The site on this target, a Rieske 2Fe-2S domain-containing protein, poses a mixed chemical problem. Much of it is loop, where exposed backbone groups and acidic side chains lie beside nonpolar proline, leucine and methionine. A binder has to cover the greasy parts while compensating any polar group that it strips of water.

The target sequence: MSTDLSPGQGAGQGAGQGTGQGAGLHHLGPLDQVPVGEGRAFGVAGEQIAVFRLRDGSLRAVSAICPHKGGPIADGTIDQAVVMCPLHQHAFELDTGCSTTGAGPLRSYPVFADGNRNIVLQLP

The starting binder, a helical minibinder of 82 residues: SAAEYRRRWNLYKRGKRVLFPYLSFPQRVRIQRGFMDVIESPEDEEKRRELREAVEDGLESIEDERIREEARGRMREILAEL

Structure prediction before any mutation:
Amino acid sequence: MSTDLSPGQGAGQGAGQGTGQGAGLHHLGPLDQVPVGEGRAFGVAGEQIAVFRLRDGSLRAVSAICPHKGGPIADGTIDQAVVMCPLHQHAFELDTGCSTTGAGPLRSYPVFADGNRNIVLQLP
Amino acid sequence: SAAEYRRRWNLYKRGKRVLFPYLSFPQRVRIQRGFMDVIESPEDEEKRRELREAVEDGLESIEDERIREEARGRMREILAEL
Repeated sequence: MSTDLSPGQGAGQGAGQGTGQGAGLHHLGPLDQVPVGEGRAFGVAGEQIAVFRLRDGSLRAVSAICPHKGGPIADGTIDQAVVMCPLHQHAFELDTGCSTTGAGPLRSYPVFADGNRNIVLQLP
Repeated sequence: SAAEYRRRWNLYKRGKRVLFPYLSFPQRVRIQRGFMDVIESPEDEEKRRELREAVEDGLESIEDERIREEARGRMREILAEL
């Protein structure tokens, strides 16, 4: 099992804190790991999470594994609202994870850049 | 083979980095589809032609000539290795 935070693996290496390492805030490292208009996959506390950087500078985080056939969501194509899985073109709303093409949903996660331009992800 | 699949997948990711910053969402989806079709059927010349057309249409939409021609050169290399 590789860490996606090296240079992007966040599972325990993304700087979780205390007894809530599985839940709570996880620091995934510098924002520039994720180019504008693209996504990067992170392993965070046993979860595979795709973080996207939108053209307006905002971040979105969703499950990195497509529920249809396991396609790599982080490698998909985005606009301001949707990511499209590269394997079978299933589309998901970045805000909610809901599918617009009939696949099962992705989970979505709160994510933001902190004052030092580092990515912070919240797991339940 | 698994190695050829991974190699072509990495070429797709390189192509995205080169071209997608300058393209609309429909253009990106068309090119994404084109790469996946070639990766699935590398010997299919019709799929390779369709990808080349999608890439050329994307390149033609780039207004900045310097950016367009640099991207064209990089995409030519990527498609030749695909």

No experiment stands behind the structures or binding outcomes here; all are predictions. Each mutant is made from the template, meaning the best binder so far, and is compared with it.

## Mutant 1

How would binding shift if the binder took on R28Y+R33Q? It is predicted to weaken, so the template stays.

In the binder's second helix, Arg28 rests against target Thr77 and hydrogen-bonds to the backbone of target Ile78, while Arg33 lies against target Gln89. The mutant has no reliable docked arrangement, so its new contacts are unknown, and either mutation could be responsible.

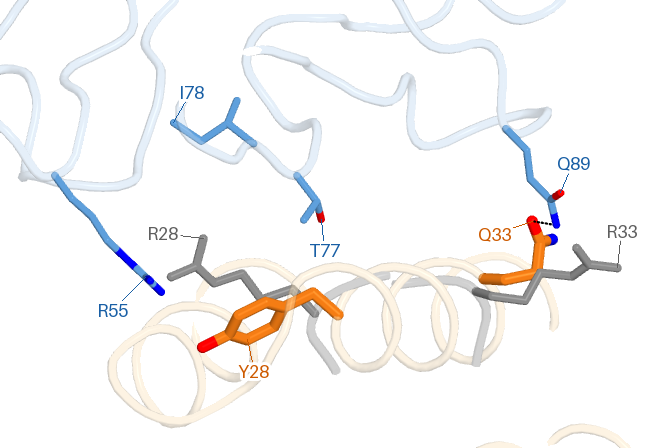
R28Y+R33Q near target Arg55, Thr77, Ile78 and Gln89, with old side chains gray, new ones orange and target residues blue. Each close-up shows one of several predicted models, with close polar atoms joined by dashes; the text follows the consensus of the predictions, so the two can differ.

## Mutant 2

Is R28I+V29L an improvement or a regression in binding? A large regression is predicted, and the pair is dropped.

Isoleucine cannot supply the side-chain hydrogen bond that binder Arg28 makes, and leucine adds bulk where binder Val29 meets target Met84. Either might disturb the second helix's fit, but the modelled complex is too uncertain to tell.

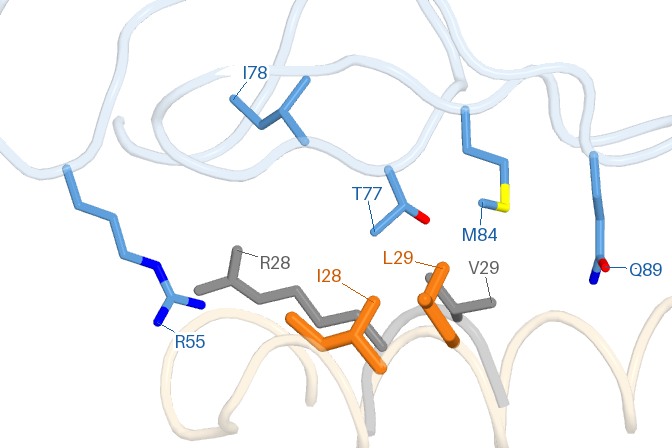
R28I+V29L near target Arg55, Thr77, Ile78 and Met84.

## Mutant 3

True or false: E50R strengthens binding. False; predicted binding is essentially unchanged, and the template stays.

Position 50 is in the binder's third helix, where neither glutamate nor arginine keeps contact with the target. That probably explains why even a charge reversal is tolerated.

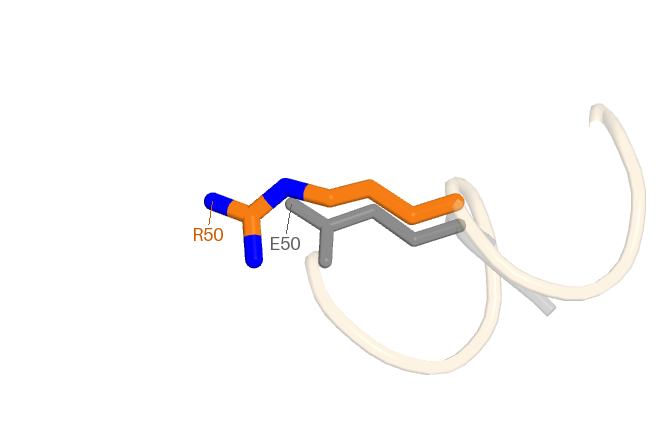
E50R, with no target residue close enough to draw.

## Mutant 4

Would K16R+R17K bind more weakly than the template, or more strongly? More weakly, by prediction, so it is set aside.

In the binder's first helix, Lys16 hydrogen-bonds to the backbone of target Asp75 and Gly76, and Arg17 forms a salt bridge with target Glu38. The swap preserves both charges, yet the mutant cannot be placed reliably. Side-chain reach and shape thus seem to matter at one or both positions.

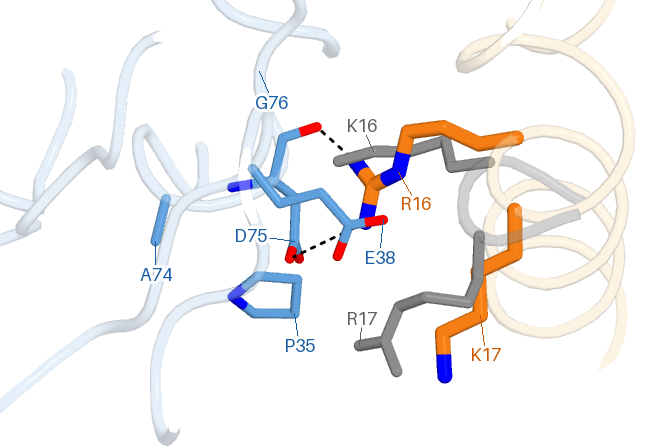
K16R+R17K near target Glu38, Asp75 and Gly76.

## Mutant 5

Is F25M+R28G worse at binding than the template? No, it is computed to be equivalent, and it is not adopted.

In the second helix, Met25 covers target Thr77, Ile78 and Asp79, as Phe25 does. Binder Gly28 loses the hydrogen bond to Ile78 and only grazes Thr77, but it also removes a positive charge from beside target Arg55. These effects may offset each other.

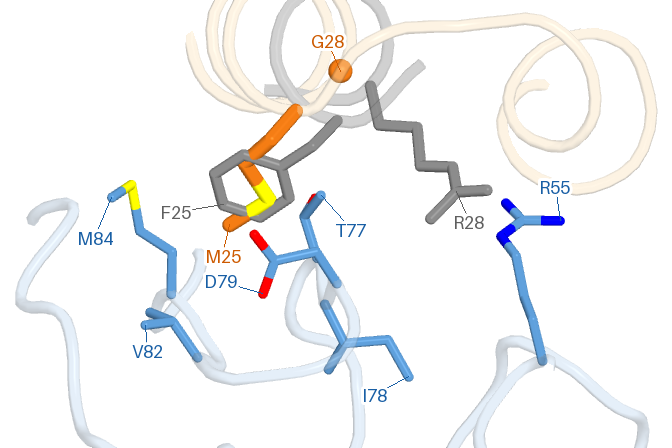
F25M+R28G near target Arg55, Thr77, Ile78 and Asp79.

## Mutant 6

Does K16E+F25L weaken the interaction? Yes, the predicted loss is large, and the template stays.

Glutamate cannot donate the hydrogen bonds that binder Lys16 gives the target backbone, and it would bring negative charge toward target Asp75. Leucine offers less surface than binder Phe25. Both could contribute, though no dependable complex emerges to separate them.

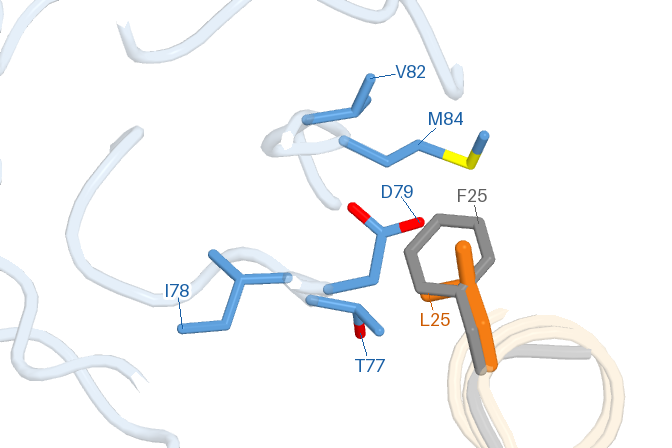
F25L, with the mutant laid onto the template's pose, near target Thr77, Ile78 and Asp79.

## Mutant 7

How would binding shift with Y12R? It is expected to weaken sharply, so Tyr12 stays.

This first-helix tyrosine hydrogen-bonds to the backbone of target Asp75. Arginine can also donate hydrogen bonds, but the mutant finds no convincing position on the target. The rigid ring probably fills space and aims its hydroxyl in a way that a flexible, charged chain cannot copy.

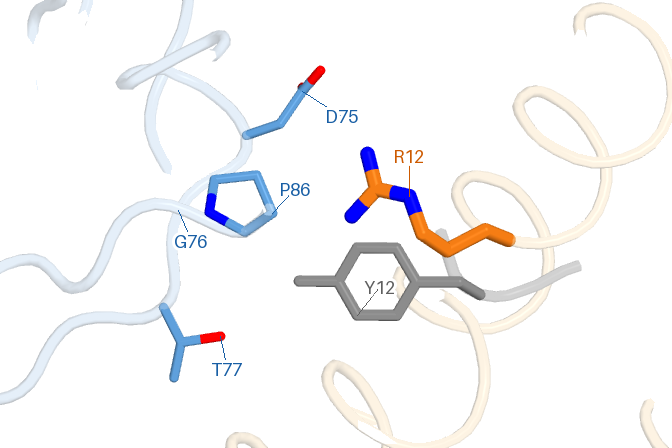
Y12R near target Asp75, Gly76, Thr77 and Pro86.

## Mutant 8

Is W9L+F20Y an improvement or a regression? Predicted binding regresses, and neither first-helix mutation is kept.

Binder Trp9 nestles against target Pro72, Asp75, Pro86 and Leu87 and hydrogen-bonds to Asp75, whereas binder Phe20 only brushes target Arg55 and Thr77. Losing the broad indole and its NH is the likelier cause, although the mutations are not tested apart and the new contacts are unresolved.

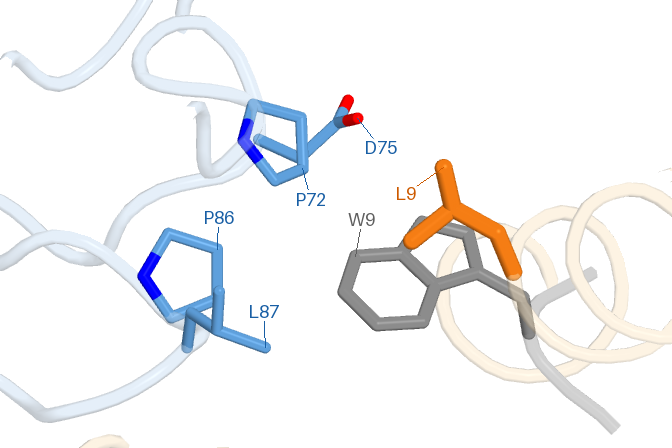
W9L near target Pro72, Asp75, Pro86 and Leu87.

## Mutant 9

True or false: R28K strengthens binding. True, predicted binding improves, and this mutant becomes the template.

Like arginine, Lys28 lies against target Thr77, hydrogen-bonds to the Ile78 backbone and sits near the like charge of target Arg55. Nearby, binder Phe25 gains contact with target Met84. Lysine's smaller tip may let the second helix settle more snugly.

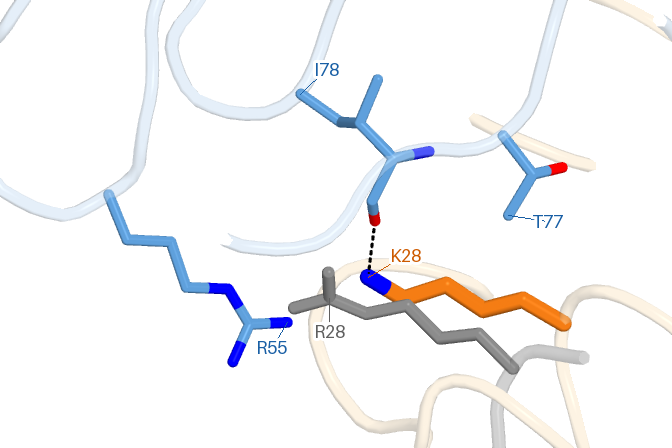
R28K near target Arg55, Thr77 and Ile78.

## Mutant 10

Would Q32V+M36F bind more weakly or more strongly? Far more weakly, by prediction, so the pair is discarded.

In the second helix, Gln32 hydrogen-bonds to the side chain and backbone of target Thr77, and both Gln32 and Met36 touch target Pro86. Valine is short and cannot make those bonds, while phenylalanine is bulkier and less adaptable than methionine. Without a trustworthy mutant complex, both remain possible causes.

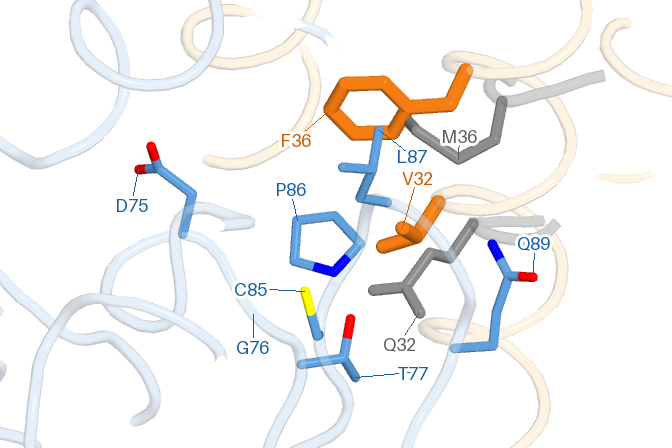
Q32V+M36F near target Thr77, Pro86 and Gln89.

## Mutant 11

Is Y5H+R33K worse at binding than the template? No, the two are predicted to be on par, and the template stays.

In the first helix, Tyr5 only skims target Leu87, and His5 makes no lasting contact. Binder Lys33 loses arginine's hydrogen bond to target Gln89 but still leans on that residue. Neither lost contact appears essential.

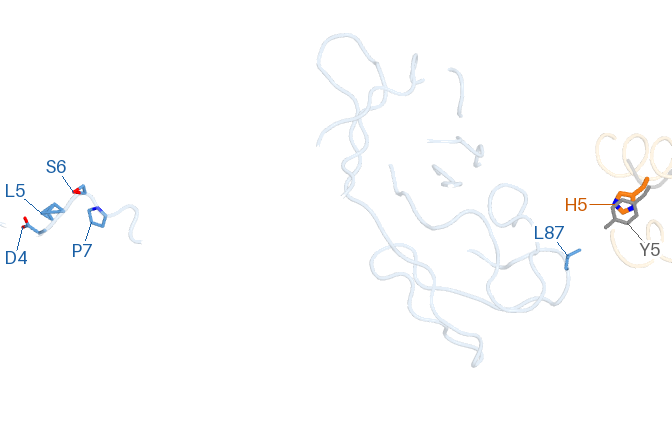
Y5H near target Pro7 and Leu87.

## Mutant 12

Does K13L+Q32M weaken the interaction? No, the modelled interaction tightens greatly, and both mutations enter the template.

In the first helix, Leu13 lies against target Asp75, as lysine does. Binder Met32 trades glutamine's hydrogen bonds for packing across target Gly76, Thr77, Met84 and Pro86, and the backbone of binder Phe20 gains a hydrogen bond to target Arg55. A long, flexible, nonpolar chain plausibly suits this patch better than glutamine or valine, but the gain belongs to the pair.

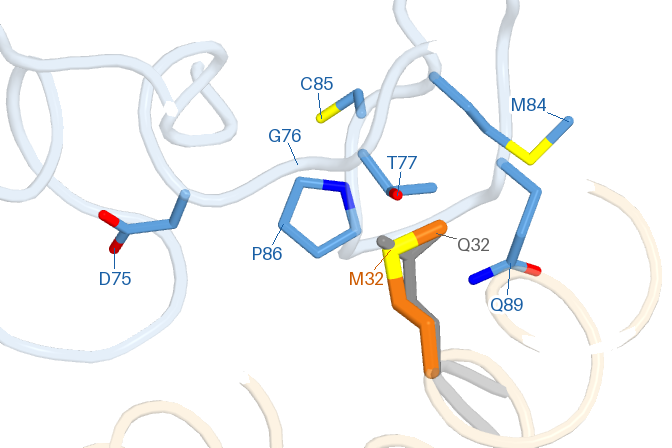
Q32M near target Gly76, Thr77, Met84 and Pro86.

## Mutant 13

How would binding shift if the binder took on L13H? It is predicted to fall steeply, so Leu13 stays.

Leucine sits against target Asp75, while the histidine mutant has no well-defined binding mode. Since earlier templates dock with lysine here, polarity alone is an unlikely explanation. The rigid ring may fit poorly, or histidine may support the helix less well.

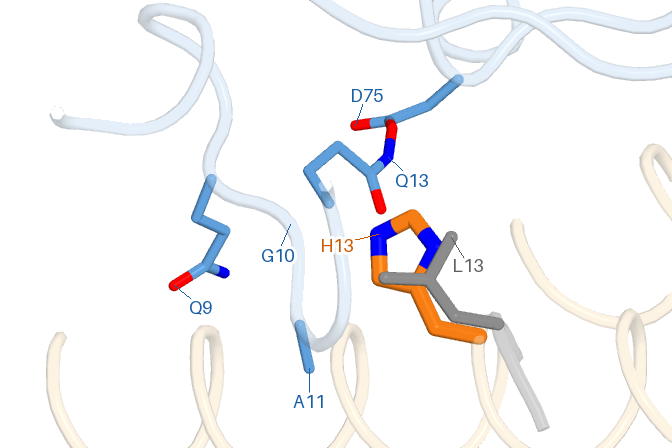
L13H near target Gln9, Gln13 and Asp75.

## Mutant 14

Is E43G an improvement or a regression? Neither; computed binding is about level, and the template is unchanged.

Position 43 lies in a binder loop and has no persistent target contact before or after. Loops often accommodate glycine's flexibility, which may be why the mutation passes unnoticed.

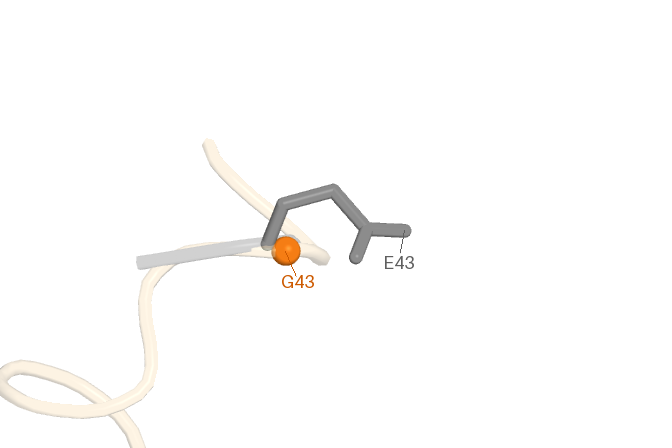
E43G, with no target residue near enough to show.

## Mutant 15

True or false: K28R+V29L strengthens binding. False; predicted binding gets much weaker, and the pair is rejected.

Binder Arg28 keeps the bond to the target's Ile78 backbone and replaces packing against Thr77 with a hydrogen bond. Binder Leu29 reaches target Thr77 as well as Met84. However, binder Met32 loses contact with Met84, and binder Phe20 loses its backbone bond to target Arg55. The larger side chains seem to gain local contacts at the expense of the wider fit.

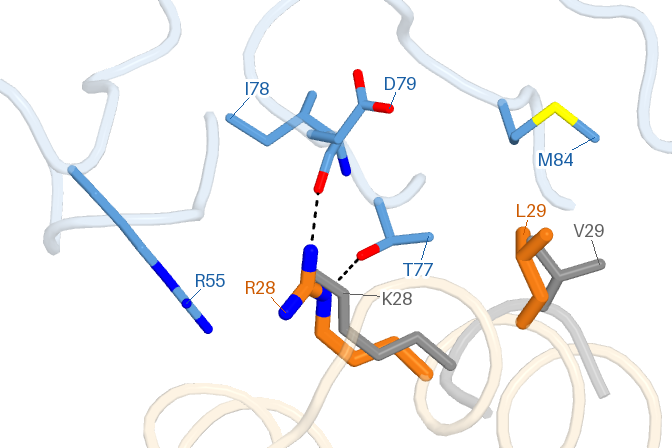
K28R+V29L near target Arg55, Thr77, Ile78 and Met84.

## Mutant 16

Would Y5F+M32P bind more weakly or more strongly? Much weaker binding is expected, so the template stays.

Binder Tyr5 now touches target Pro7, and phenylalanine would retain its ring. Proline lacks the reach of binder Met32 over target Met84 and Pro86, and it tends to break helices. That makes M32P the stronger suspect, though it is not tested alone and the mutant's placement is uncertain.

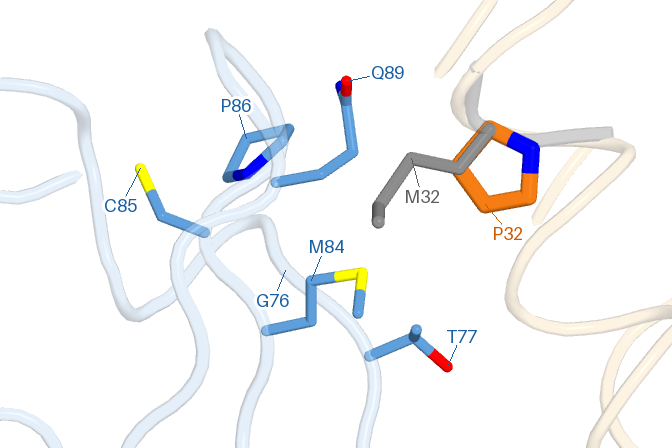
M32P, with the mutant laid onto the template's pose, near target Gly76, Thr77, Met84 and Pro86.

## Mutant 17

Is R33K+E40R worse at binding than the template? No, it is predicted to be better, and it becomes the template.

Binder Lys33 preserves the contact with target Gln89. Farther along the second helix, Glu40 has no stable partner, whereas the longer arginine donates a hydrogen bond to the backbone of target Leu87. Binder Tyr5 also gains contact with target Gly8. Since R33K is part of a neutral pair in mutant 11, E40R may be the main contributor, but no mutant isolates it.

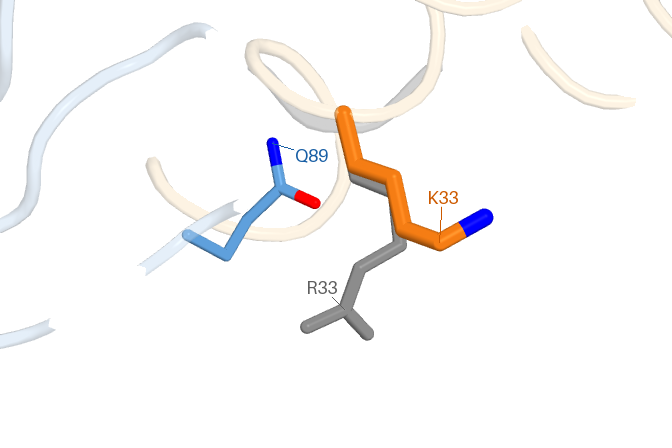
R33K near target Gln89.

## What the target wants

The best design overall is mutant 17, which carries K13L+R28K+Q32M+R33K+E40R and is predicted to bind far better than the starting binder.

Its sequence: SAAEYRRRWNLYLRGKRVLFPYLSFPQKVRIMKGFMDVIRSPEDEEKRRELREAVEDGLESIEDERIREEARGRMREILAEL

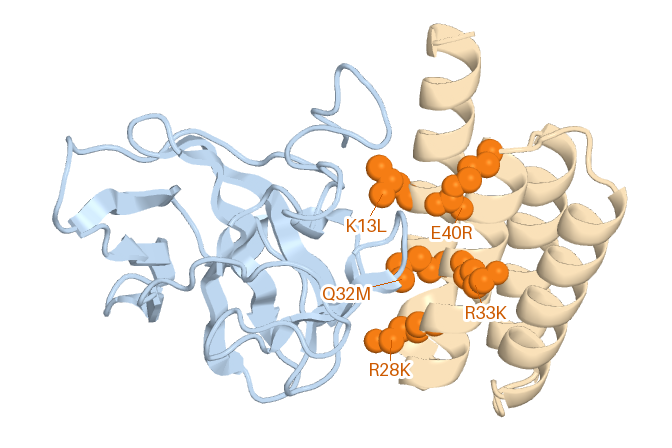
The whole final complex, with the target pale blue, the binder pale orange and side chains that differ from the start as orange spheres.

The predictions favor a binder whose first two helices hydrogen-bond to exposed target backbone while covering the surface around target Met84 and Pro86. On the first helix, they favor the broad indole of Trp9, with Tyr12 and Lys16 bonding to the backbone around target Asp75 and an aliphatic leucine at position 13. Binder Arg17 is less clear-cut, since in the final complex it lacks its early salt bridge and sits near the like charge of target Arg40.

On the second helix, they favor a sizeable nonpolar side chain at 25, lysine over arginine at 28, compact valine at 29 and flexible methionines at 32 and 36. Lysine or arginine serves at 33, and arginine at 40 reaches the backbone of target Leu87. Several of these preferences rest on paired mutations and are less certain for it.

The clearest things to avoid are arginine at binder position 12 and histidine at 13. Paired mutations also argue against shrinking Trp9, placing an acid at 16, swapping Lys16 and Arg17, crowding 28 and 29, or putting valine or proline at 32. The mutations at 43 and 50, away from the interface, bring no predicted benefit.